Supplementary Note: Heavy-chain and light-chain mutations in an antibody Fv against the ribonuclease P protein component

Target, the protein component of ribonuclease P from Gammaproteobacteria: MLLARQNDLQHPRLGLVIGKKSVKLSVERNRIKRQIRETFRHHQVELAGWDIVIVARKGLADLDNPELARQFAKLWKRLSRSPSKTTVEPGAAKSPHA

Starting antibody Fv, heavy chain and light chain: VH: EVQLVESGGGLVQPGGSLRLSCAASGFTLNNHYIHWVRQAPGKGLEWVASIYRYSGSTSYADSVKGRFTISADTSKNTAYLQMNSLRAEDTAVYYCARDIEVKLGWDTFFRLFAYWGQGTLVTVSS VL: DIQMTQSPSSLSASVGDRVTITCRASQSIDSYLAWYQQKPGKAPKLLIYSEGILESGVPSRFSGSRSGTDFTLTISSLQPEDFATYYCQQIYSGYTFGQGTKVEIK

This is the structural model for those sequences.
């Protein structure tokens, strides 16, 4: 699950919530954290202006390192290219052009 | 540091006109929505108008549609509210605000008024 | 048009009290709601959005919840600095504020 809030910094910030309820083994929690952080680091320039929180869900530990890296690289690219500048009627809370 | 500074408020007779300014600093106005929200003395908040300068999209509350025009000048990083045919019920403190976007997953996003100016008072009285 | 009705219009409470403010939407707005605090002579300040997500820097004594079209703001232990007027805002279709709830400290 993703929560992203616009900031007014020249860089992104990342928070991770990977609990025992979603990923039981601590070695797996640490493996997942490393993969998310590494892919995030490689996308920092394009993610500038976002404060991001990732909350792990069940099944995340089933992905191996290459698949984790692919999934989160896609996540970062999608977030950075999100049409936050594309407008719907004011007050429409959905992203109509994503 | 994000700042919004309103100006142009004052006393005006019914039927008159007034132009409010919202000078923005710490961000590029073109890339954000700017909103006007007003508050009559002792009353609650009322959204008035919004502009997204990049697309030129504007919207207005029914109470002001046809009388008020929101605009922006990117070279001055300033938004404006042109108020025509003013009425006594338009008497209020006028705030400008800039939103932030918050995304929850991919299908849900919020446009939240996170930054506000200090307000400028408009009094419509004969 | 979506109407937002707050209750109560005002209340008085002592420091340490639990305070609850309710905002009702005239139709479903899903979770598209925000809460603002406004102190006298100041602009509003964003506190809470969605069903209870706190804006950065907002103390944990503030919480939000939703049941259908009813949204609740709770201050678990009222502090002197919480004297203010609180507004809900629907952001589902347009922007409509509730009429406000004034909280006075005894």
């Amino acid at each position: 699950m993703l929560l992203a809030r616009q900031n007014d910094l020249q860089h992104p910030r990342l928070g991770l919530v990977i609990g025992k309820k979603s990923v039981k083994l601590s070695v797996e929690r640490n493996r997942i954290k490393r993969q998310i952080r590494e892919t995030f680091r490689h996308h920092q320039v394009e993610l500038a202006g976002w404060d991001i929180v990732i909350v792990a869900r069940k099944g995340l530990a089933d992905l191996d390192n290459p698949e984790l890296a692919r999934q989160f690289a896609k996540l970062w690219k999608r977030l950075s290219r999100s049409p936050s500048k594309t407008t719907v009627e004011p007050g429409a809370a959905k992203s109509p052009h994503a | 540091e994000v700042q919004l500074v309103e100006s142009g408020g004052g006393l005006v007779q019914p039927g008159g006109s007034l132009r409010l300014s919202c000078a923005a600093s710490g961000f590029t106005l073109n890339n954000h929505y700017i909103h006007w929200v007003r508050q009559a003395p002792g009353k609650g908040l009322e959204w008035v108008a919004s502009i997204y300068r990049y697309s030129g999209s504007t919207s207005y509350a029914d109470s002001v549609k046809g009388r008020f025009t929101i605009s922006a000048d990117t070279s001055k990083n300033t938004a404006y509210l042109q108020m025509n045919s003013l009425r006594a019920e338009d008497t209020a403190v006028y705030y400008c605000a800039r939103d932030i976007e918050v995304k929850l997953g991919w299908d849900t996003f919020f446009r939240l008024f996170a930054y506000w100016g200090q307000g400028t008072l408009v009094t419509v009285s004969s | 048009d979506i109407q937002m009705t707050q209750s109560p219009s005002s209340l008085s409470a002592s420091v340490g009290d639990r305070v609850t403010i309710t905002c009702r939407a005239s139709q479903s707005i899903d979770s598209y709601l925000a809460w603002y605090q406004q102190k006298p002579g100041k602009a509003p300040k964003l506190l809470i959005y969605s069903e209870g997500i706190l804006e950065s820097g907002v103390p944990s004594r503030f919480s939000g919840s939703r049941s259908g079209t009813d949204f609740t703001l709770t201050i678990s232990s009222l502090q002197p600095e919480d004297f203010a007027t609180y507004y809900c805002q629907q952001i589902y279709s347009g922007y409509t504020f509730g009429q406000g709830t004034k909280v006075e400290i005894k």

The target is the protein subunit of ribonuclease P, the enzyme that trims the 5′ ends of precursor tRNAs. Residues were numbered sequentially along each chain, not by an antibody scheme. The structures and the effects on binding described here all came from a structure prediction model; they are reasonable guesses, and nothing was measured.

In the starting model, the antibody covered the target's N-terminal strand (L2 to Q6), the nearby D8 and W50, the helix residues L75, R78 and L79, and a C-terminal stretch running from the mid-80s to S95. Heavy-chain CDR-H3 did most of the work. Its backbone paired with L2, A4 and Q6 of the target strand, while heavy-chain R98 formed a salt bridge with target D8 and heavy-chain W106 lay against L75 and R78. The light chain met the target around P90, G91 and A93, and its E55 formed a salt bridge with target R5. In each round below, mutations were made in the best design so far, called the parent, and the result was compared with it.

1. Round 1 combined heavy-chain Y33W + I100V. In CDR-H1, the side chain of Y33 hydrogen-bonded to the backbone of target V88; in CDR-H3, I100 packed against target R5. Given Y33W + I100V, the model expected improved binding, and both mutations were carried forward. W33 only grazed V88 in the new model, while V100 kept its place against R5. Elsewhere, heavy-chain Y52 reached T86 and light-chain Y32 reached K94, but heavy-chain L104 lost L3. These contacts do not clearly explain the gain, which cannot be assigned to either mutation alone.

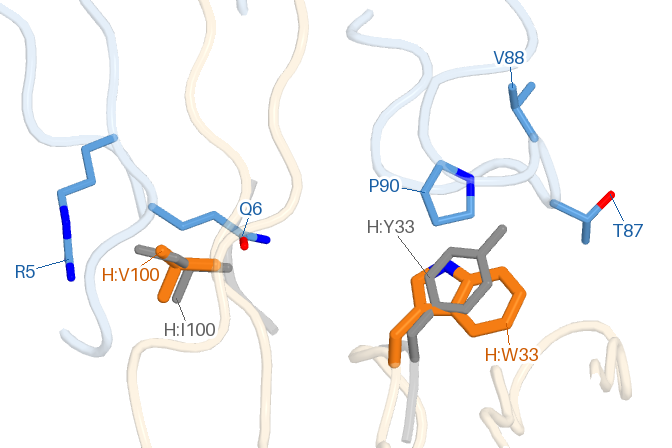
Close-up of heavy-chain Y33W and I100V, with the old side chains in gray, the new ones in orange and target residues R5, Q6, T87, V88 and P90 in blue. The close-ups each come from a single predicted structure, whose polar contacts are dashed; only those that persist from model to model count as bonds in the text.

2. Round 2 combined heavy-chain E101Q + G105L with light-chain I53L. E101, in CDR-H3, bonded to Q6 through its backbone, while its side chain lay against W50 and S84 and hydrogen-bonded to S84. The backbone of G105 paired with L2, and light-chain I53, in CDR-L2, sat against L3. Carrying all three, the binder was predicted to bind worse than the parent, which was kept. Q101 held Q6 and W50 but lost S84, while L105 and L53 kept their partners. Heavy-chain Y52 also lost a hydrogen bond to the backbone of K85. The lost S84 contact may have contributed, though the three changes were not separated.

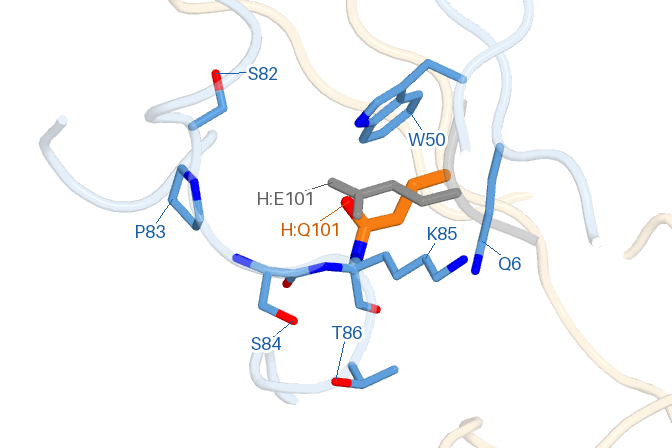
Close-up of heavy-chain E101Q, with target residues Q6, W50, S82, P83, S84, K85 and T86.

3. Round 3 combined heavy-chain V100A + K103R, both in CDR-H3. V100 packed against R5. K103 paired with A4 through its backbone, lay against W50 and hydrogen-bonded to S82. If V100A + K103R were tested, the prediction is that it would come out behind the parent; neither mutation was kept. R103 preserved all the contacts of the lysine and added packing against S82, whereas A100 merely brushed R5 and Q6. The smaller alanine probably filled less of the space beside R5, although the lysine-to-arginine change cannot be excluded as a cause.

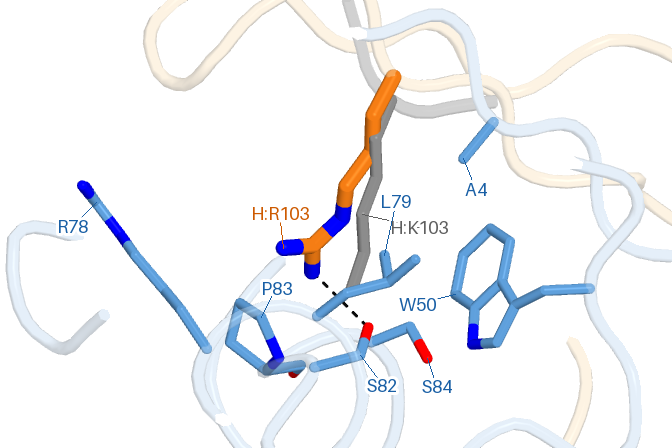
Close-up of heavy-chain K103R, with target residues A4, W50, R78, L79, S82, P83 and S84.

4. Round 4 combined heavy-chain R111W + Y115N with light-chain Y92K. R111 made slight contact with S84 and V88, Y115 hydrogen-bonded to D8, and light-chain Y92, in CDR-L3, skimmed G91, A92 and K94. It would seem from the prediction that the trio left affinity for the target about where it was, and the parent stood. W111 gained packing against K85 and P90, but N115 had no lasting contact and K92 only skirted A92 and A93. The large aromatic surface of W111 may have offset the lost bond to D8.

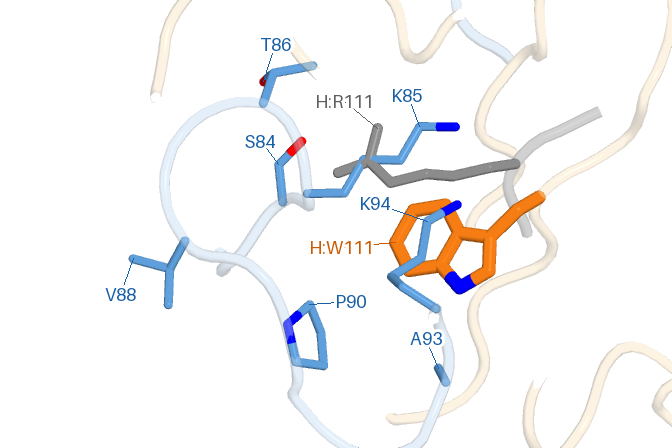
Close-up of heavy-chain R111W, with target residues S84, K85, T86, V88, P90, A93 and K94.

5. Round 5 combined heavy-chain V100N with light-chain Y92L. V100 still packed against R5, and Y92 still made only light contact with G91, A92 and K94. Given V100N + Y92L, the model expected greatly diminished binding, so the parent was retained. N100 turned to Q6, packing there and hydrogen-bonding to its backbone, but gave up R5. L92 touched only G91, and weakly. The polar asparagine was probably a poor substitute for valine's greasy surface, new hydrogen bond notwithstanding; the light-chain change may also have contributed.

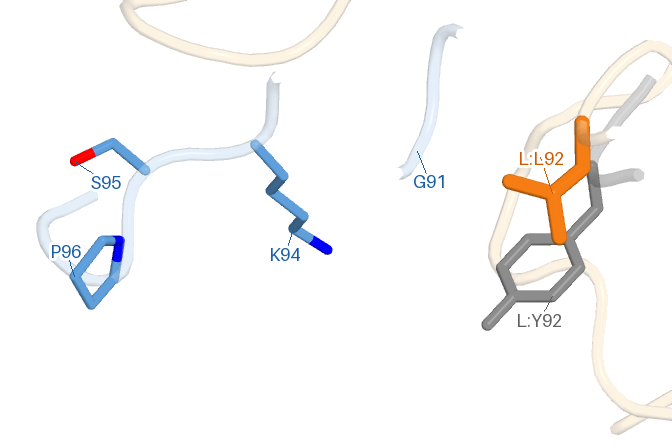
Close-up of light-chain Y92L, with target residues G91, K94, S95 and P96.

6. Round 6 combined heavy-chain D99A + G105L + A114D, all in CDR-H3. D99 brushed Q6, the backbone of G105 paired with L2, and A114 brushed R5. Carrying these three, the binder was predicted to bind better than the parent, and it became the new parent. A99 and D114 still made only glancing contact with Q6 and R5, and L105 lost its pairing with L2. In CDR-H1, however, the backbone of N31 now hydrogen-bonded to Q6, and H32 packed against Q6 and hydrogen-bonded to D8. The negative charge of D114 near the positive R5 may have helped, but no single mutation can be credited.

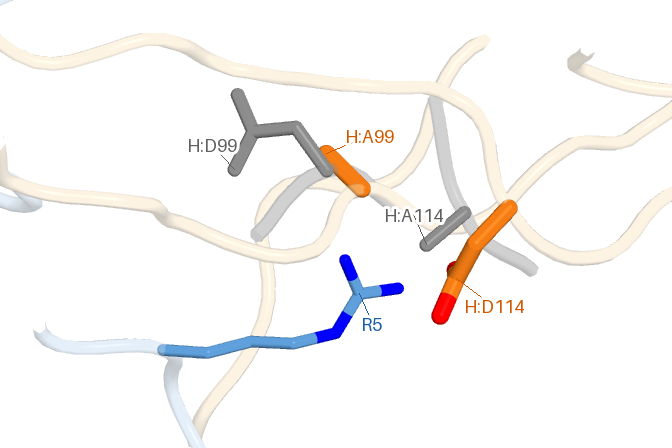
Close-up of heavy-chain A114D and D99A, with target residue R5.

7. Round 7 combined heavy-chain N30S + E101Q + W106G. N30 had no lasting contact. E101 kept its backbone bonds to Q6 and now packed against Q6, W50, S84 and K85, while W106 covered L75 and R78. If the three were tested together, the model suggests that they would come out behind the parent, which remained in place. S30 was equally idle, Q101 kept Q6 and hydrogen-bonded to the backbone of S84 but lost W50 and K85, and G106 barely reached R78. The binder also shifted on the target. Glycine has no side chain to replace the tryptophan's broad surface, a likely part of the loss.

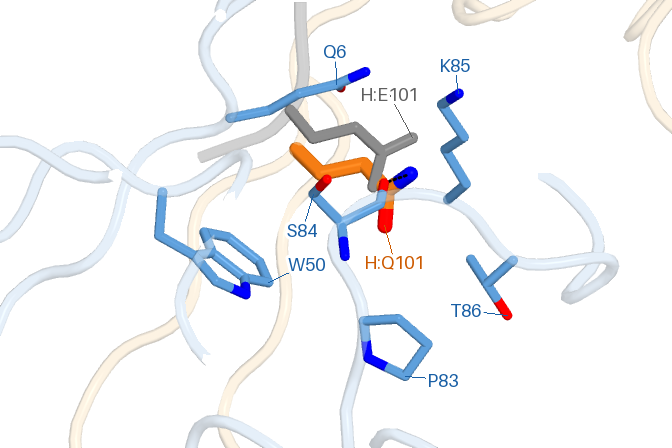
Close-up of heavy-chain E101Q, with target residues Q6, W50, P83, S84, K85 and T86.

8. Round 8 combined heavy-chain L104M + F109N. L104 sat against L3, and F109 filled a patch formed by P83, S84, T87, P90 and A93. It would seem from the prediction that L104M + F109N left affinity for the target far lower, and the parent was unchanged. M104 only grazed L2 and L3, N109 touched nothing steadily, and the binder shifted, with heavy-chain K103 losing L79. A small polar asparagine could hardly fill the space of an aromatic ring, which is the likeliest reason, though L104M was not tried separately.

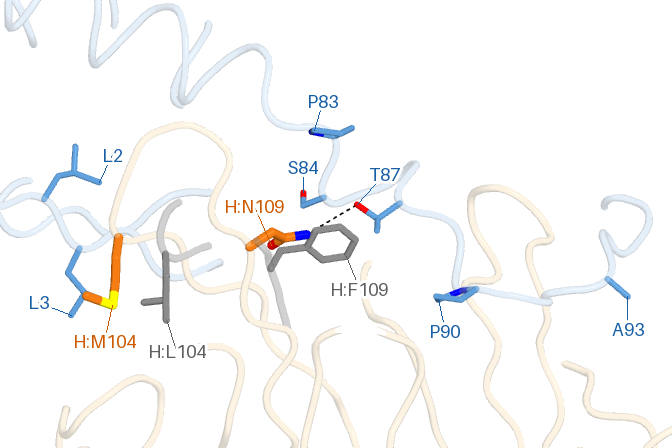
Close-up of heavy-chain F109N and L104M, with target residues L2, L3, P83, S84, T87, P90 and A93.

9. Round 9 combined heavy-chain V102Y + K103L with light-chain Y92D. V102 packed against L3 and R5. K103 paired with A4, lay against W50 and L79, and used its side chain to hydrogen-bond to S82 and to the backbones of L79 and S82. Light-chain Y92 now paired with G91 through its backbone and packed there. Given these mutations, the model expected much weaker binding, and the parent was kept. The predicted placement was too uncertain for any new contacts to be read. Leucine cannot make the lysine's side-chain hydrogen bonds, which may be one cause among three.

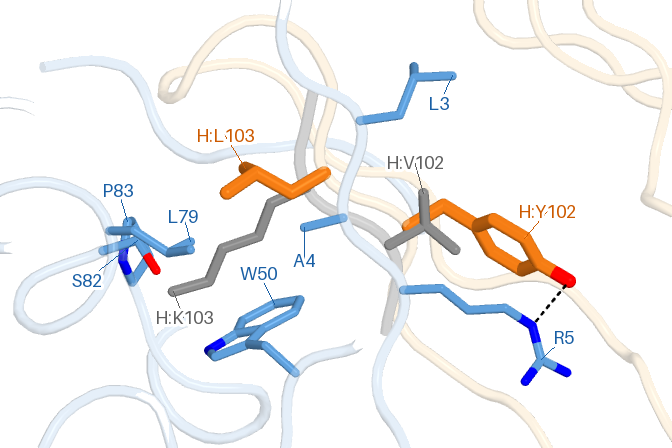
Close-up of heavy-chain K103L and V102Y, with target residues L3, A4, R5, W50, L79, S82 and P83.

10. Round 10 combined heavy-chain R98Y with light-chain Y32I + Y92R. R98 held D8 in a salt bridge, light-chain Y32 packed against P90, and Y92 paired with G91. Carrying all three, the binder was predicted to bind far worse than the parent, which was retained. Y98 and I32 had no steady contact, and R92 only skimmed A93. The binder shifted, and heavy-chain N31 and H32 lost their bonds to Q6 and D8. The neutral tyrosine could not replace the charge pairing of R98 with D8, a probable contributor.

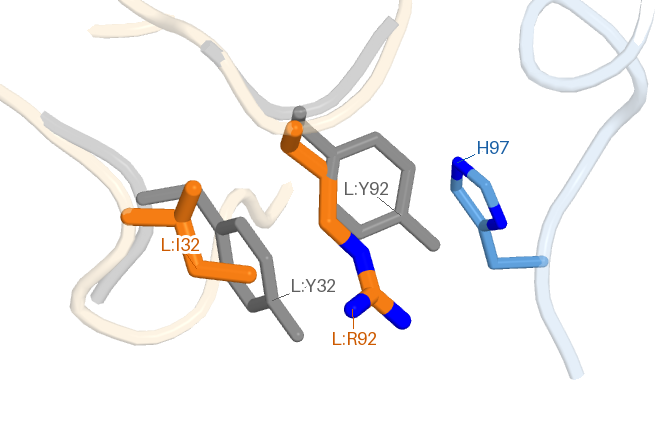
Close-up of light-chain Y92R and Y32I, with the old binder laid onto the new pose and target residue H97 drawn.

11. Round 11 combined heavy-chain Y52W + S59E + L104I. Y52, in CDR-H2, packed against K85, S59 lightly touched V88, and L104 lay against L3. If tested, this combination would be expected to come out far behind the parent, and none of it was adopted. Yet W52 covered K85 and T86, I104 kept L3, and E59 grazed P90. Losses appeared elsewhere: E101 from W50, K103 from L79 and F109 from P83, all in the heavy chain. The contacts at the mutated positions do not explain so large a drop.

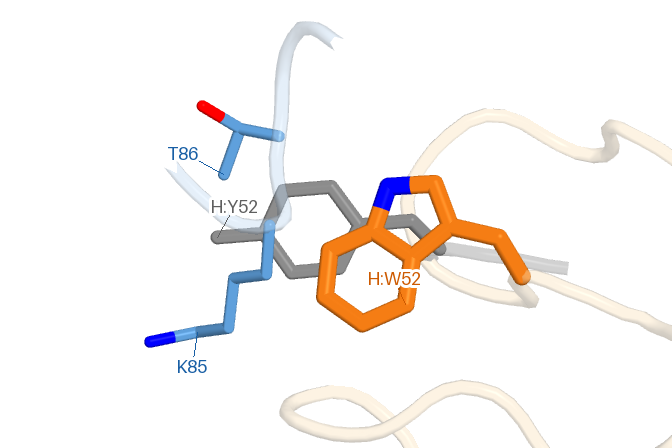
Close-up of heavy-chain Y52W, with target residues K85 and T86.

12. Round 12 combined heavy-chain N30S with light-chain S31Y, in CDR-H1 and CDR-L1. Neither original residue had a lasting contact with the target. It would seem from the prediction that the pair left affinity much lower, and the parent stood. The new residues made no steady contact either. Around them, heavy-chain F109 and light-chain Y32 both lost P90, and heavy-chain R111 lost its hydrogen bond to the backbone of V88. The model does not show how the two mutations caused these losses.

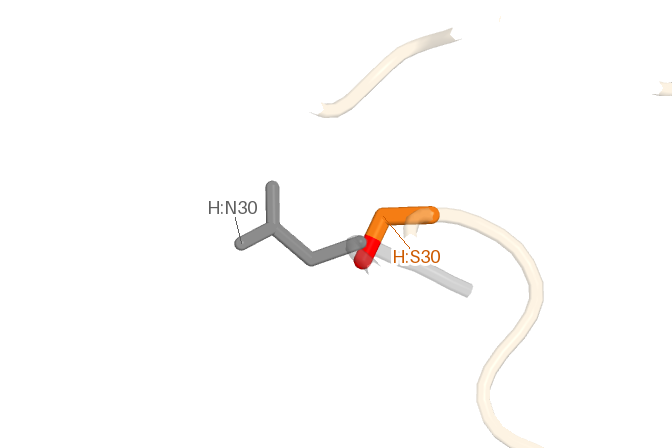
Close-up of heavy-chain N30S, with no target residue close enough to be drawn.

13. Round 13 combined heavy-chain Y52D + T108F with light-chain S93I. Y52 packed against K85, T108 hydrogen-bonded to K94, and light-chain S93 hydrogen-bonded to E89. Given these three, the model expected severely diminished binding, so the parent was kept. D52 only brushed K85, F108 grazed P96, and I93 grazed P90. Heavy-chain F109 also lost P83 and P90. Phenylalanine and isoleucine have no side-chain groups with which to restore the lost hydrogen bonds, a plausible part of the penalty.

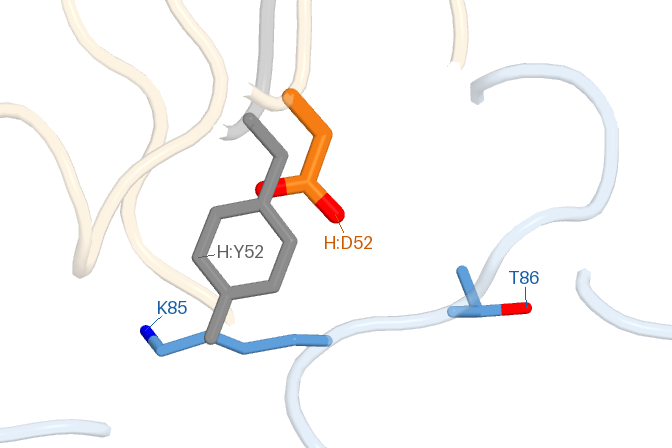
Close-up of heavy-chain Y52D, with target residues K85 and T86.

14. Round 14 combined heavy-chain D107S + F109K. D107 packed against K94, and F109 filled its patch from P83 to A93. Carrying D107S + F109K, the binder was predicted to bind far worse than the parent, which was unchanged. S107 lost the target, while K109 paired through its backbone with K85 and T87 and lay against T86. The binder shifted, and heavy-chain Y52 came away from K85. Lysine's charged, flexible chain was probably a poor replacement for the phenylalanine ring, though D107S may have added to the loss.

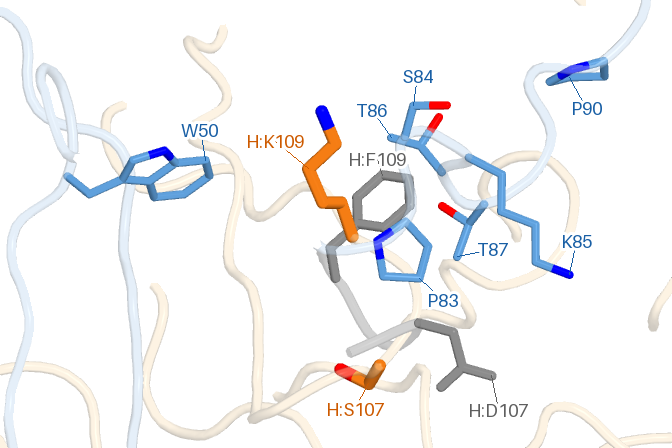
Close-up of heavy-chain F109K and D107S, with target residues W50, P83, S84, K85, T86, T87 and P90.

15. Round 15 combined heavy-chain W33E + R98K with light-chain D30Y. W33 now hydrogen-bonded to the backbone of K85 and packed against V88, R98 held D8, and light-chain D30 formed a salt bridge with K94. If tested, the three would be expected to come out far behind the parent, and they were dropped. E33 and K98 had no steady contact, Y30 moved onto S95 and P96, and the binder shifted. Glutamate lacks the tryptophan's aromatic surface, which may explain part of the loss, but two salt bridges vanished as well.

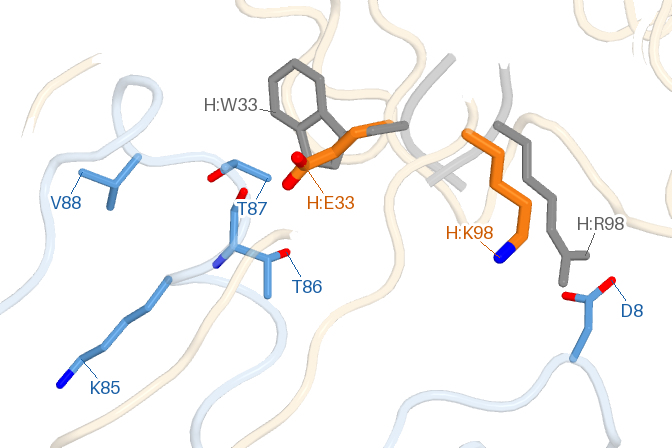
Close-up of heavy-chain W33E and R98K, with target residues D8, K85, T86, T87 and V88.

16. Round 16 combined heavy-chain R98K + E101Y + R111I. R98 held D8, E101 bonded to Q6 and packed against W50, S84 and K85, and the side chain of R111 hydrogen-bonded to the backbones of S84, T87 and V88. It would seem from the prediction that the trio left affinity for the target far lower, and the parent was retained. K98 again lost D8. Y101 kept Q6 and gained T86 and the backbone of V88, while I111 only brushed P90. The binder shifted. Isoleucine cannot make the arginine's hydrogen bonds, one likely reason among several.

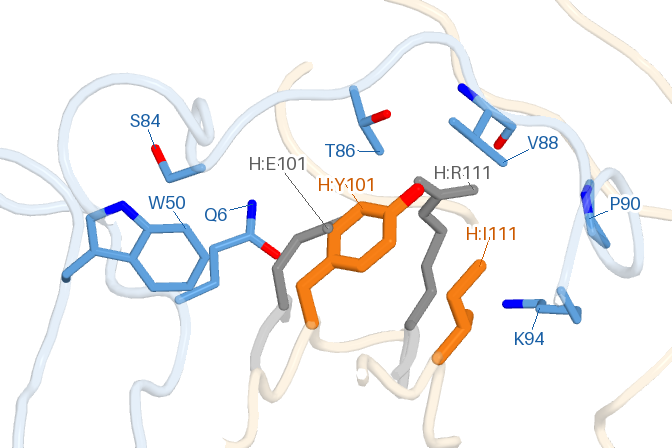
Close-up of heavy-chain E101Y and R111I, with target residues Q6, W50, S84, T86, V88, P90 and K94.

17. Round 17 combined heavy-chain E101Q with light-chain I53L. E101 had the contacts just described, and light-chain I53 had none that lasted. Given E101Q + I53L, the model expected diminished binding, and the parent was kept. Q101 preserved its backbone bonds to Q6 and its packing on W50 and S84 but lost K85, while L53 grazed L3. Heavy-chain K103 also lost L79. Glutamine lacks the negative charge that suits a neighboring lysine, which may account for some of the loss.

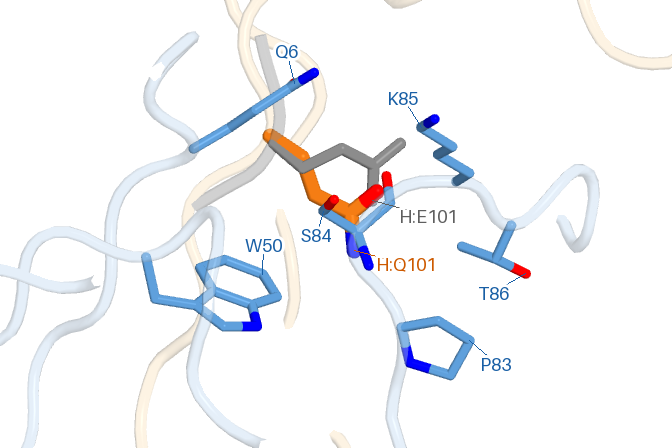
Close-up of heavy-chain E101Q, with target residues Q6, W50, P83, S84, K85 and T86.

18. Round 18 combined heavy-chain Y52V with light-chain Y92D. Y52 packed against K85, and Y92 paired with and packed against G91. Carrying Y52V + Y92D, the binder was predicted to bind far worse than the parent, so neither was adopted. V52 had no lasting contact. D92 formed a salt bridge with K94, but light-chain Y32 and heavy-chain F109 both lost P90. Valine is too small to replace the tyrosine ring over K85, and the new salt bridge evidently did not compensate in the model.

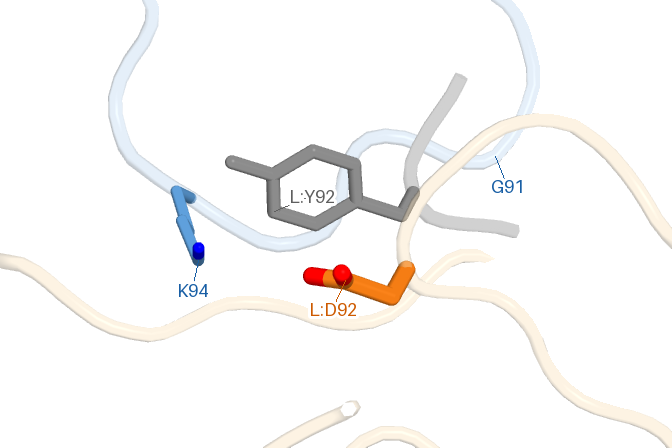
Close-up of light-chain Y92D, with target residues G91 and K94.

The best design was therefore the parent established in round 6. It carried heavy-chain Y33W + I100V + D99A + G105L + A114D, left the light chain unchanged, and was predicted to bind far better than the starting antibody.

Final design, heavy chain and light chain: VH: EVQLVESGGGLVQPGGSLRLSCAASGFTLNNHWIHWVRQAPGKGLEWVASIYRYSGSTSYADSVKGRFTISADTSKNTAYLQMNSLRAEDTAVYYCARAVEVKLLWDTFFRLFDYWGQGTLVTVSS VL: DIQMTQSPSSLSASVGDRVTITCRASQSIDSYLAWYQQKPGKAPKLLIYSEGILESGVPSRFSGSRSGTDFTLTISSLQPEDFATYYCQQIYSGYTFGQGTKVEIK

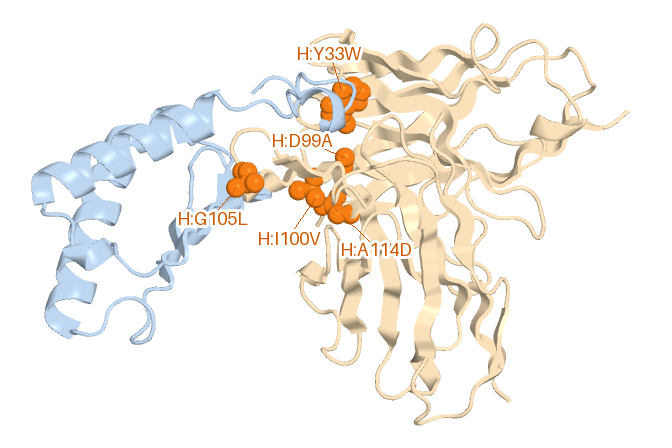
The whole final complex, with the target in pale blue, the binder in pale orange and the side chains that differ from the start shown as orange spheres.

What this target wants from a binder

The predictions favor a CDR-H3 that runs along the target's L2 to Q6 strand, with side chains matched to what lies on either side. Because almost every mutation was tried in company, these preferences are tendencies, not isolated effects.

Beside R5, heavy-chain position 100 favored a compact, branched hydrophobic residue: valine was in an improved design, while alanine and asparagine came with losses. At position 101, near K85, glutamate was favored; glutamine accompanied a loss in three rounds and tyrosine a larger one. Position 98 favored arginine opposite D8, since neither tyrosine nor lysine kept the salt bridge. Lysine at 103 suited the space among W50, L79 and S82, with arginine appearing in a worse design and leucine in a far worse one.

Large aromatic residues were favored at heavy-chain 109, against P83, T87, P90 and A93, and at 106, against L75 and R78. Tryptophan at 33 was part of an improvement, and glutamate there part of a large loss. Tyrosine at 52 was favored over K85; even tryptophan, which kept that contact, came with a large loss. Arginine at 111 mattered more once it bonded to the loop backbone: tryptophan had been neutral in the earlier parent, but isoleucine later accompanied a large loss.

On the light chain, the predictions favored keeping D30 near K94, Y32 against P90, Y92 at G91 and S93 at E89, though none was tested alone. Heavy-chain position 105 tolerated leucine in one combination and not in another, so it offers no firm rule. The changes most worth avoiding are small or polar replacements for the buried aromatics and the loss of charges that face D8, K85 or K94.